# Substitutions in a minibinder against an Apilactobacillus helix-turn-helix protein

The target was a helix-turn-helix domain-containing protein from Apilactobacillus.

Target sequence, possibly a single domain: MNKKLGTEIHKLRDSQKMSIRQLSTYADISASYLSRLENNKVSNKIKPSTIDKISKALHISSKELYEAAGYNDLNNNEEKDIAQMIDNGDYMTFQGKELTDEDKELLKRLLRK

Starting binder sequence: SNLRPSAANFAGYSIRDLSRNIRRVERAIADEERKMREGGGEAYDHAAMLRDFLRAILRALREERRRKRRAAQ

A model of the two together, with the target as the first chain:
Amino acid sequence: MNKKLGTEIHKLRDSQKMSIRQLSTYADISASYLSRLENNKVSNKIKPSTIDKISKALHISSKELYEAAGYNDLNNNEEKDIAQMIDNGDYMTFQGKELTDEDKELLKRLLRK
Amino acid sequence: SNLRPSAANFAGYSIRDLSRNIRRVERAIADEERKMREGGGEAYDHAAMLRDFLRAILRALREERRRKRRAAQ
Repeated sequence: MNKKLGTEIHKLRDSQKMSIRQLSTYADISASYLSRLENNKVSNKIKPSTIDKISKALHISSKELYEAAGYNDLNNNEEKDIAQMIDNGDYMTFQGKELTDEDKELLKRLLRK
Repeated sequence: SNLRPSAANFAGYSIRDLSRNIRRVERAIADEERKMREGGGEAYDHAAMLRDFLRAILRALREERRRKRRAAQ
């Protein structure tokens, strides 16, 4: 279920030849925090905003880091179309803002096969 | 759930479906951008959110179409 986030960040940073100082500067987080995170010394659940910052600085999709951090644990959606997710009637948000029923109907029309 | 559209969400779509959806989404983005220019307050905020969501969907659709096109070569 959960992957080791710190190990994944270290692997990606090392593959790009970035130092901890460089990545922390690009991601706008403290180097001390990044070092603890890579060494699995952070017990708190990492904030999504921090995941986004690190992903942007590493030039990767944030999906990989979200999965490693244990977010979206039900949603390996490689075979699931998003229109079907909408039909299931679940409460859905984007960037913390709720999709209305009108939004869902629009998306259903746009994404139909 | 807080949605983060990705190419995996569209793995079951054919290249033809993806291309059709891309055109629809591009048009919908333009519609939301028009609403943002004409409105204010909550209407602007909602249109901006929906425009940003549609942009995320558009990126995912284009990525999946590129992936399928490469796989067909």

All structures and outcomes below were predicted by computation and judged at the binding interface; none was measured.

Design 1. Following the substitution M to W at binder position 49, in helix 2, the complex was predicted to be more stable. Like the methionine, the tryptophan lay against target F94, K97 and L99, but it added a hydrogen bond to the F94 backbone. A broad ring with its own hydrogen-bond donor probably suited this patch, although contacts also changed elsewhere: binder L3 reached target M85, while binder F10 left target I82. This became the running best, and W49 was carried forward.

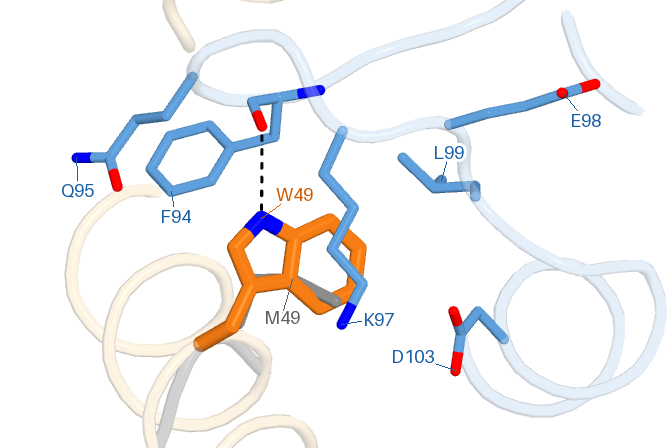
M to W at position 49, with the old side chain gray, the new one orange, and target residues including F94, K97 and L99 blue. Here and below, any dashes link polar atoms that lie close in one sampled model; the text follows the consensus of the predictions, so the two can differ.

Design 2. In the predictions, S to K at position 6 with E to L at position 63 appeared to compromise binding severely. In the binder's N-terminal loop, S6 had only grazed target E78, whereas K6 met target N77 and paired backbones with target K80. However, the pose shifted, and binder N2 lost its hydrogen bonds to target T93, Q95 and G96. Position 63, in helix 2, had no lasting contact in either form. Neither substitution was tested alone, and both were dropped.

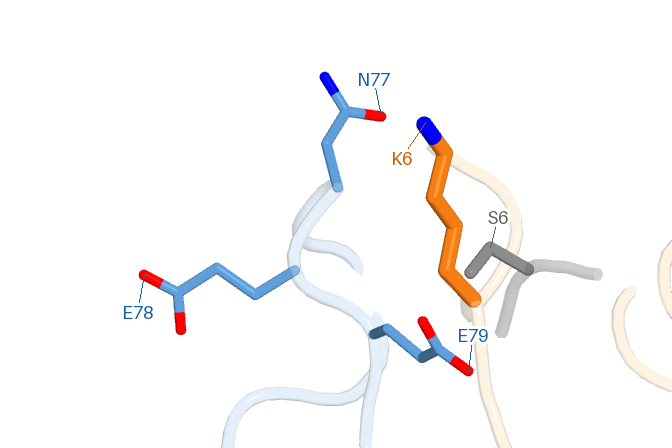
S to K at position 6, near target N77, E78 and E79.

Design 3. The binder variant E to R at position 38 roughly matched the running best in predicted affinity. Neither side chain at this helix 1 site engaged the target steadily, which probably explained why reversing the charge mattered so little. E38 stayed.

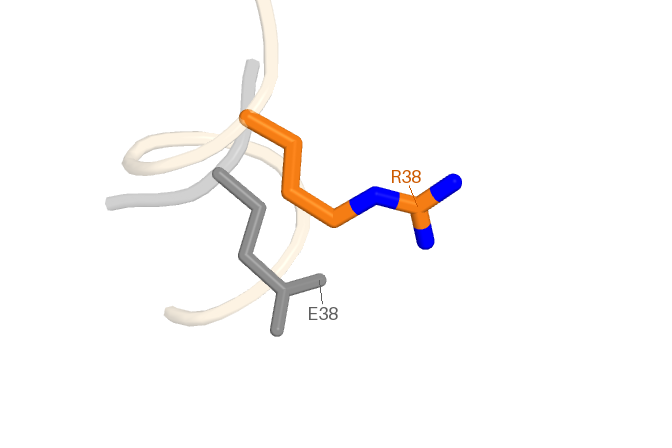
E to R at position 38, with no target residue near enough to draw.

Design 4. Applied to this binder, A to Y at position 8 with F to E at position 53 was predicted to be highly detrimental to binding. Loop residue A8 had brushed target E78 and E79, while F53, in helix 2, had rested against target F94, L99 and L107. The variant could not be placed reliably on the target, so its contacts were unknown. Burying a carboxylate among hydrophobic residues was a plausible cause, but the tyrosine could also have contributed. Neither was kept.

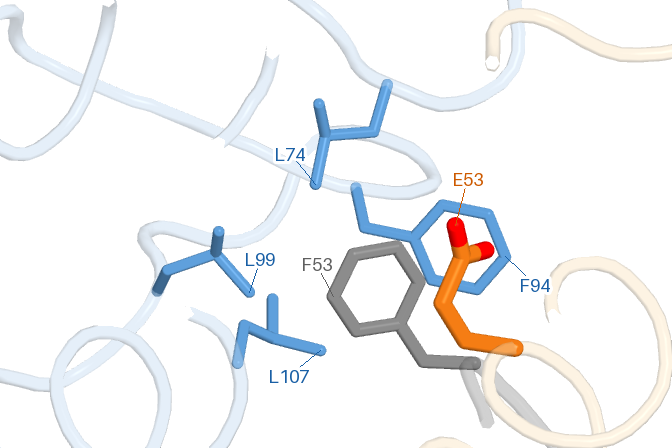
F to E at position 53, with target L74, F94, L99 and L107.

Design 5. The predicted affinity conferred by A to I at position 8 with D to E at position 17 trailed far behind that of the running best. Binder I8 settled against target I82, while neighbouring binder N9 lost both its contact with I82 and its hydrogen bond to the target K80 backbone. In helix 1, E17 touched target K113 as D17 had. The branched isoleucine may have displaced N9, though the pairing left the cause open. Both substitutions were discarded.

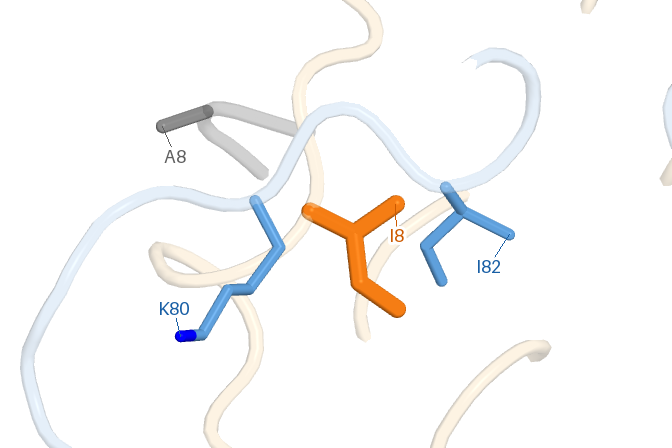
A to I at position 8, beside target K80 and I82.

Design 6. With R to D at position 67, the modelled complex was about as stable as the running best. This site, late in binder helix 2, held no persistent target contact with either a positive or a negative side chain. R67 was retained.

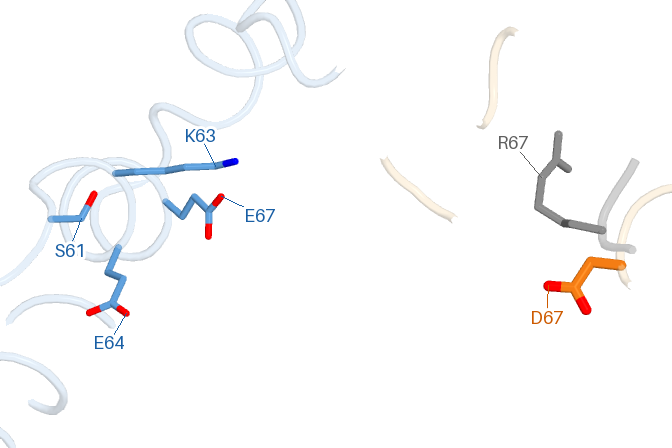
R to D at position 67, with target S61, K63, E64 and E67.

Design 7. As computed, Y to M at position 13 with N to M at position 21 appeared to compromise binding. Binder loop residue Y13 had hydrogen-bonded to target D81 and the target L111 backbone. Methionine, lacking the hydroxyl, kept only the contact with target K113. In helix 1, M21 lay against target L111 as N21 had, and also reached K113. The extra packing seemingly did not make up for the lost hydrogen bonds, though the two effects were not separated. The running best stood.

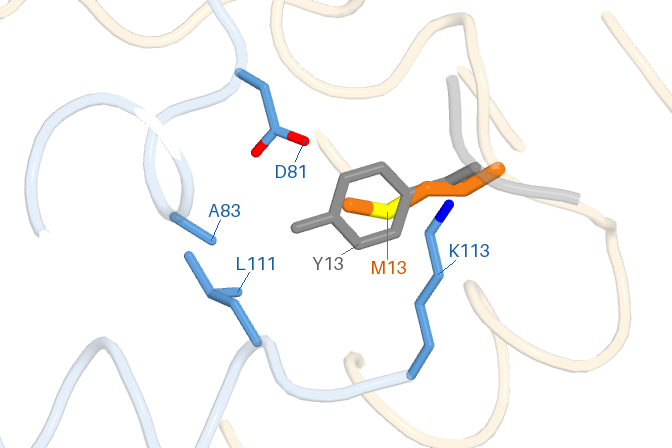
Y to M at position 13, among target D81, A83, L111 and K113.

Design 8. The variant R to N at position 67 had a predicted affinity close to that of the running best. The uncharged asparagine, like the arginine, found no steady partner on the target, and it was not adopted.

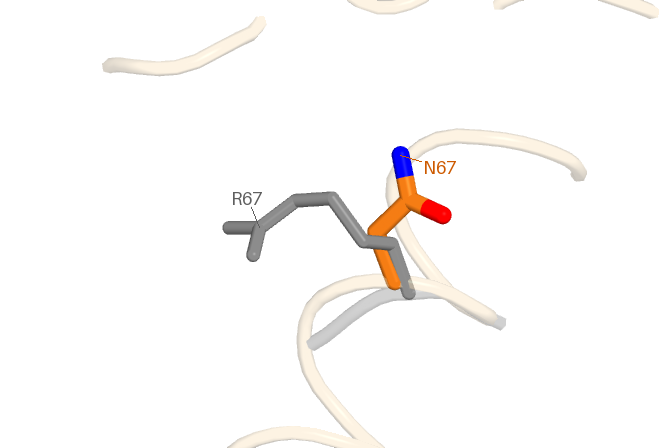
R to N at position 67, with no target residue in drawing range.

Design 9. Together, S to V at position 6 and F to R at position 10 were predicted to be very harmful to binding. In the binder loop, F10 had leaned on target L111, but R10 held no stable contact, and V6 only skimmed target D81 and A83. The binder shifted, and its N2 lost the hydrogen bonds to target T93, Q95 and G96. Exchanging an aromatic ring for a charge may have unseated the loop, although the valine could not be excluded as a cause. Both were dropped.

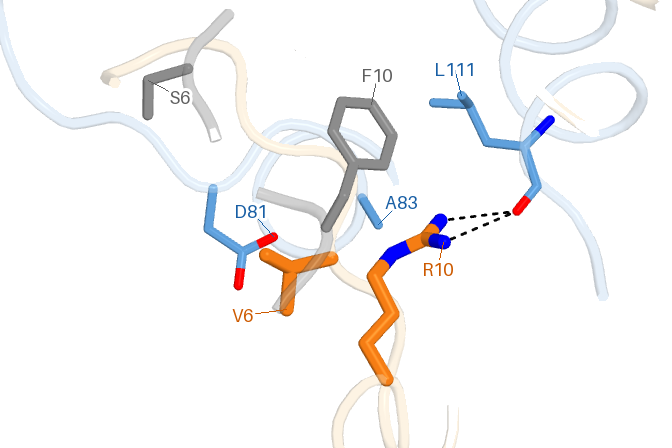
S to V at position 6 and F to R at position 10, with target D81, A83 and L111.

Design 10. The computed affinity with R to E at position 67 about equalled that of the running best. Glutamate also made no lasting contact from this helix 2 site. At the other end of the binder, S1 gained packing and a hydrogen bond with target N72, without evident benefit. R67 again stayed.

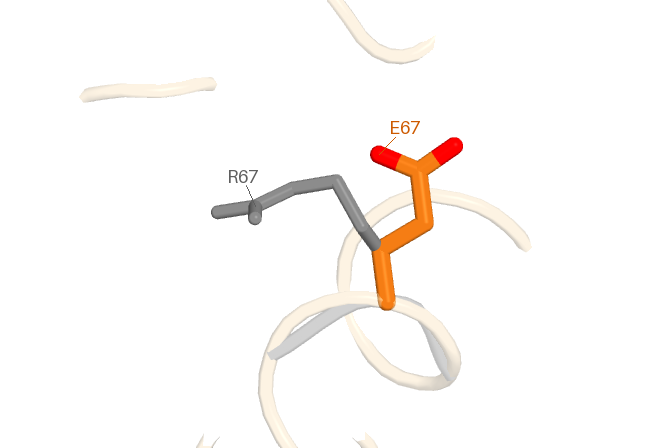
R to E at position 67, with no target residue close enough to show.

Design 11. After V to A at position 25, the complex was predicted to be about equally stable. The smaller side chain still reached target L110 from helix 1, suggesting that valine's extra bulk was dispensable. Binder A28 lost touch with L110, while binder R24 gained a hydrogen bond to its backbone. V25 was retained.

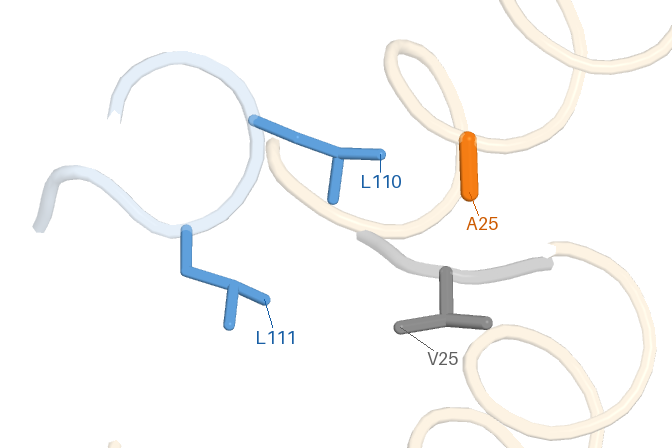
V to A at position 25, next to target L110 and L111.

Design 12. In the models, N to Y at position 2 with A to D at position 7 appeared to weaken binding greatly. Binder N2 had hydrogen-bonded to target T93 and the backbone of Q95 and G96. In a shifted pose, Y2 instead lay against target P48, Y66, Y71 and T93, and binder N9 lost its hold on target K80 and I82. Loop position 7 had no steady contact before or after. The ring probably could not replace the small amide's bonding, though an aspartate near the acidic target E78 and E79 might also have hurt. Neither was kept.

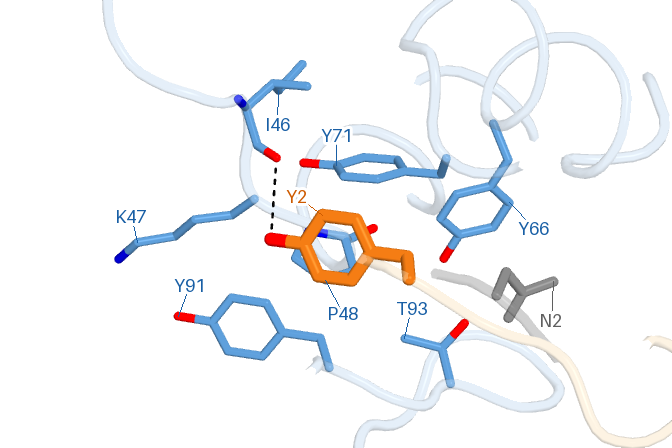
N to Y at position 2, with target residues including P48, Y66, Y71 and T93.

Design 13. The variant E to Q at position 63 was about level with the running best in predicted affinity. Removing this helix 2 charge neither made nor broke a steady target contact, and E63 stayed.

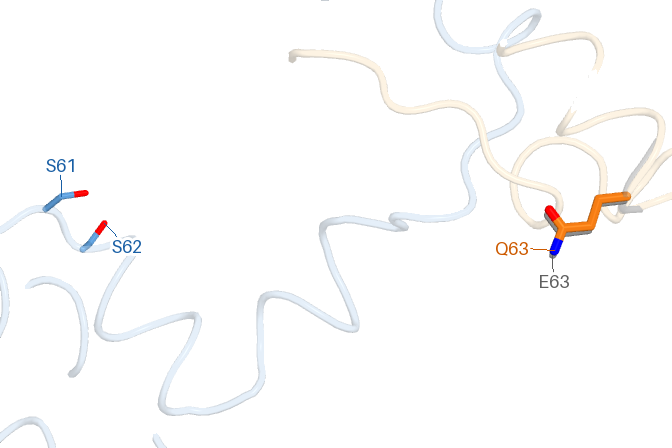
E to Q at position 63, with target S61 and S62.

Design 14. Applied to this binder, A to G at position 28 was predicted to be neutral for binding. Without the methyl group, this helix 1 site no longer touched target L110. Binder L54 came into contact with that leucine, perhaps compensating. The glycine was not carried forward.

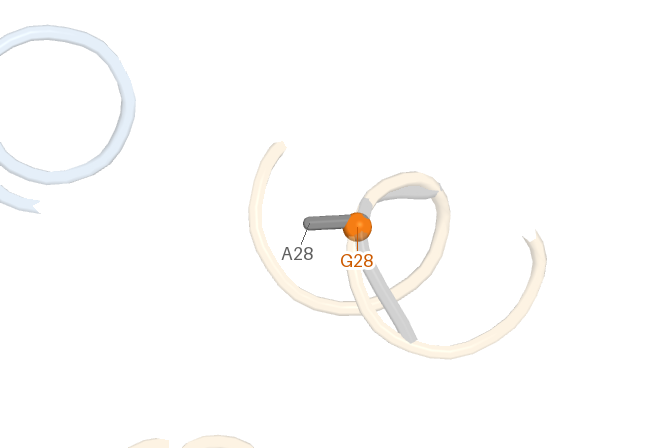
A to G at position 28, with no target residue near enough to appear.

Design 15. The predicted affinity conferred by A to R at position 8 was much the same as that of the running best. Where alanine had just brushed target E78 and E79, arginine lay against E79. Despite their opposite charges, no salt bridge was seen. The loop apparently had room for a long, flexible side chain here, but A8 stayed.

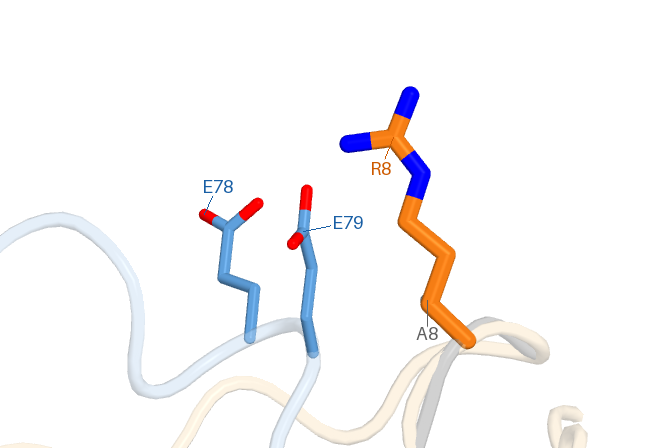
A to R at position 8, beside target E78 and E79.

Design 16. Following A to H at position 7 and Y to H at position 13, the modelled complex was less stable. Binder H13 kept the hydrogen bond to the target L111 backbone and the contact with K113, but lost the bond to target D81, perhaps because histidine is shorter. Binder H7 made only a glancing contact with target E79. The pose also moved, with binder R4 pairing backbones with target K80 and binder N2 losing its hydrogen bonds. The cost could not be assigned to either histidine, and both were dropped.

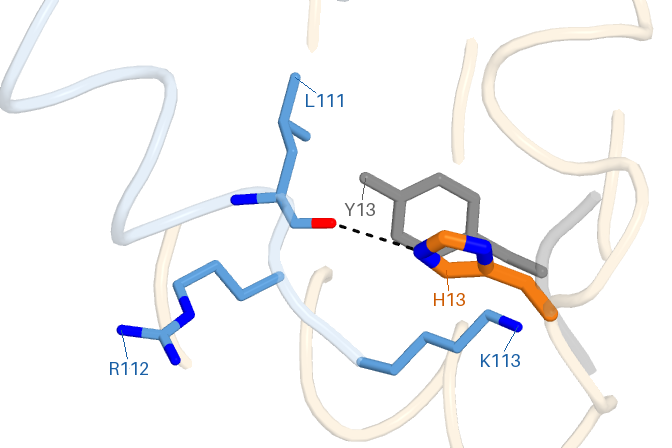
Y to H at position 13, with target L111, R112 and K113.

Design 17. As computed, L to R at position 3 with R to N at position 67 appeared to impair binding severely. Binder loop residue L3 had nestled against target M85 and M92 and paired backbones with target T93. R3 kept none of this, and adjacent binder N2 lost its bonds to target Q95 and G96. N67 again made no steady contact and had been neutral alone in design 8, so the likely cause was the charge introduced at a hydrophobic site. The running best was unchanged.

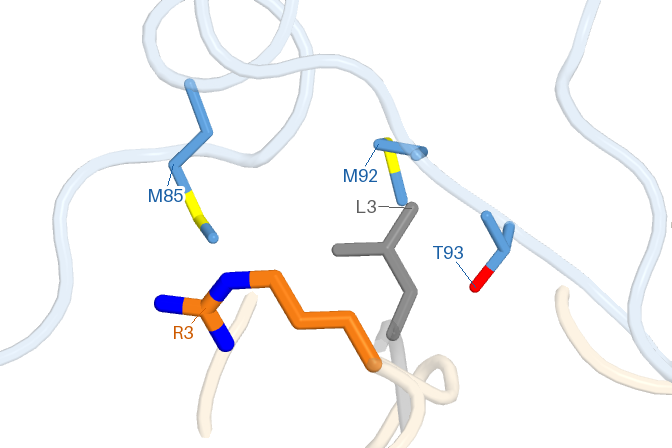
L to R at position 3, with target M85, M92 and T93.

Design 18. The variant A to E at position 11 approximately matched the running best in predicted affinity. This loop alanine had no regular target contact, and glutamate only grazed target E79, probably too lightly for the like charges to matter. A11 was retained.

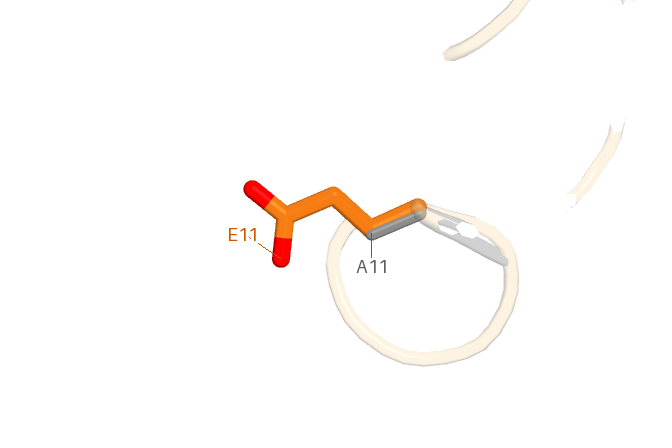
A to E at position 11, with no target residue within drawing distance.

Design 19. Applied together, R to D at position 24 and F to L at position 53 were predicted to be beneficial for binding. In helix 1, R24 had lain against target L110 and hydrogen-bonded to the target R112 backbone, but had also sat close to that arginine's positive charge. D24 scarcely reached L110, and binder R20 took up a bond to the R112 backbone. Binder L53 kept target F94 and L99 but gave up L107. Reduced repulsion or a better hydrophobic fit could have explained the gain; neither substitution was isolated. Both were carried forward into the new running best.

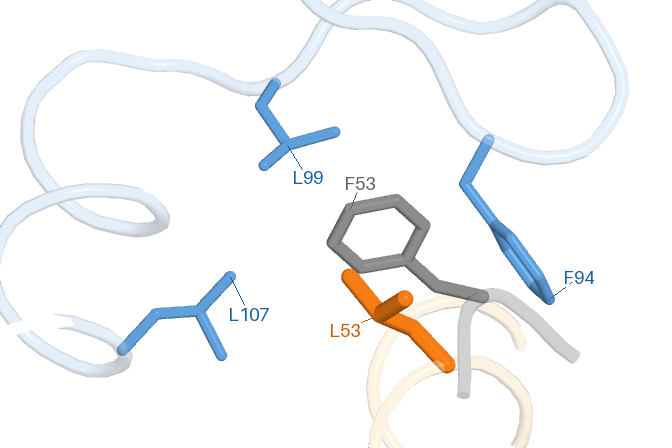
F to L at position 53, with target F94, L99 and L107.

The best design overall was design 19, which combined D24, W49 and L53 and was predicted to bind far better than the starting binder.

Final binder sequence: SNLRPSAANFAGYSIRDLSRNIRDVERAIADEERKMREGGGEAYDHAAWLRDLLRAILRALREERRRKRRAAQ

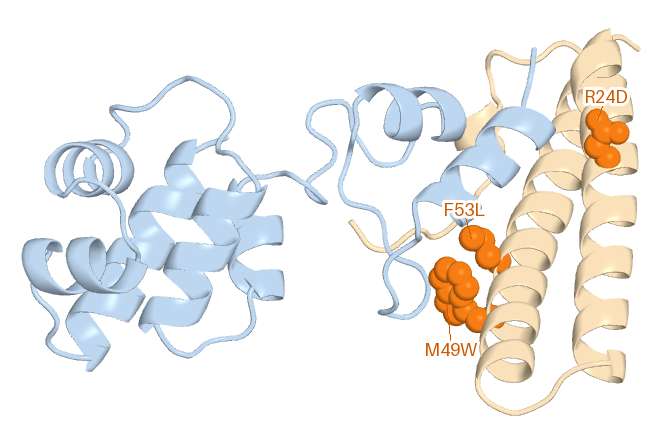
The whole final complex, with the target pale blue, the binder pale orange and the side chains that differ from the start as orange spheres.

The predictions favored a binder whose N-terminal loop ran along the target, with S1 and L3 making backbone hydrogen bonds to the stretch around target T93. The preferred side chains were a small amide at position 2, a hydrophobic group at 3 for target M85 and M92, a nonpolar ring at 10 for target L111, and a tyrosine at 13 bridging target D81 and the L111 backbone. These preferences were inferred from paired substitutions, with position 3 the best supported.

On the helices, the predictions favored tryptophan at position 49 and a hydrophobic residue at 53, both covering target F94 and L99. Leucine at 53 did best, in company with aspartate in place of the arginine at 24 that had neighboured target R112. Smaller side chains at 25 and 28 were tolerated without gain, as were the single substitutions at 8, 11, 38, 63 and 67. The changes to avoid were charges at the hydrophobic positions 3, 10 and 53, and loop substitutions that broke the hydrogen bonds of binder N2 or N9, since these accompanied weaker predicted binding even when new contacts formed.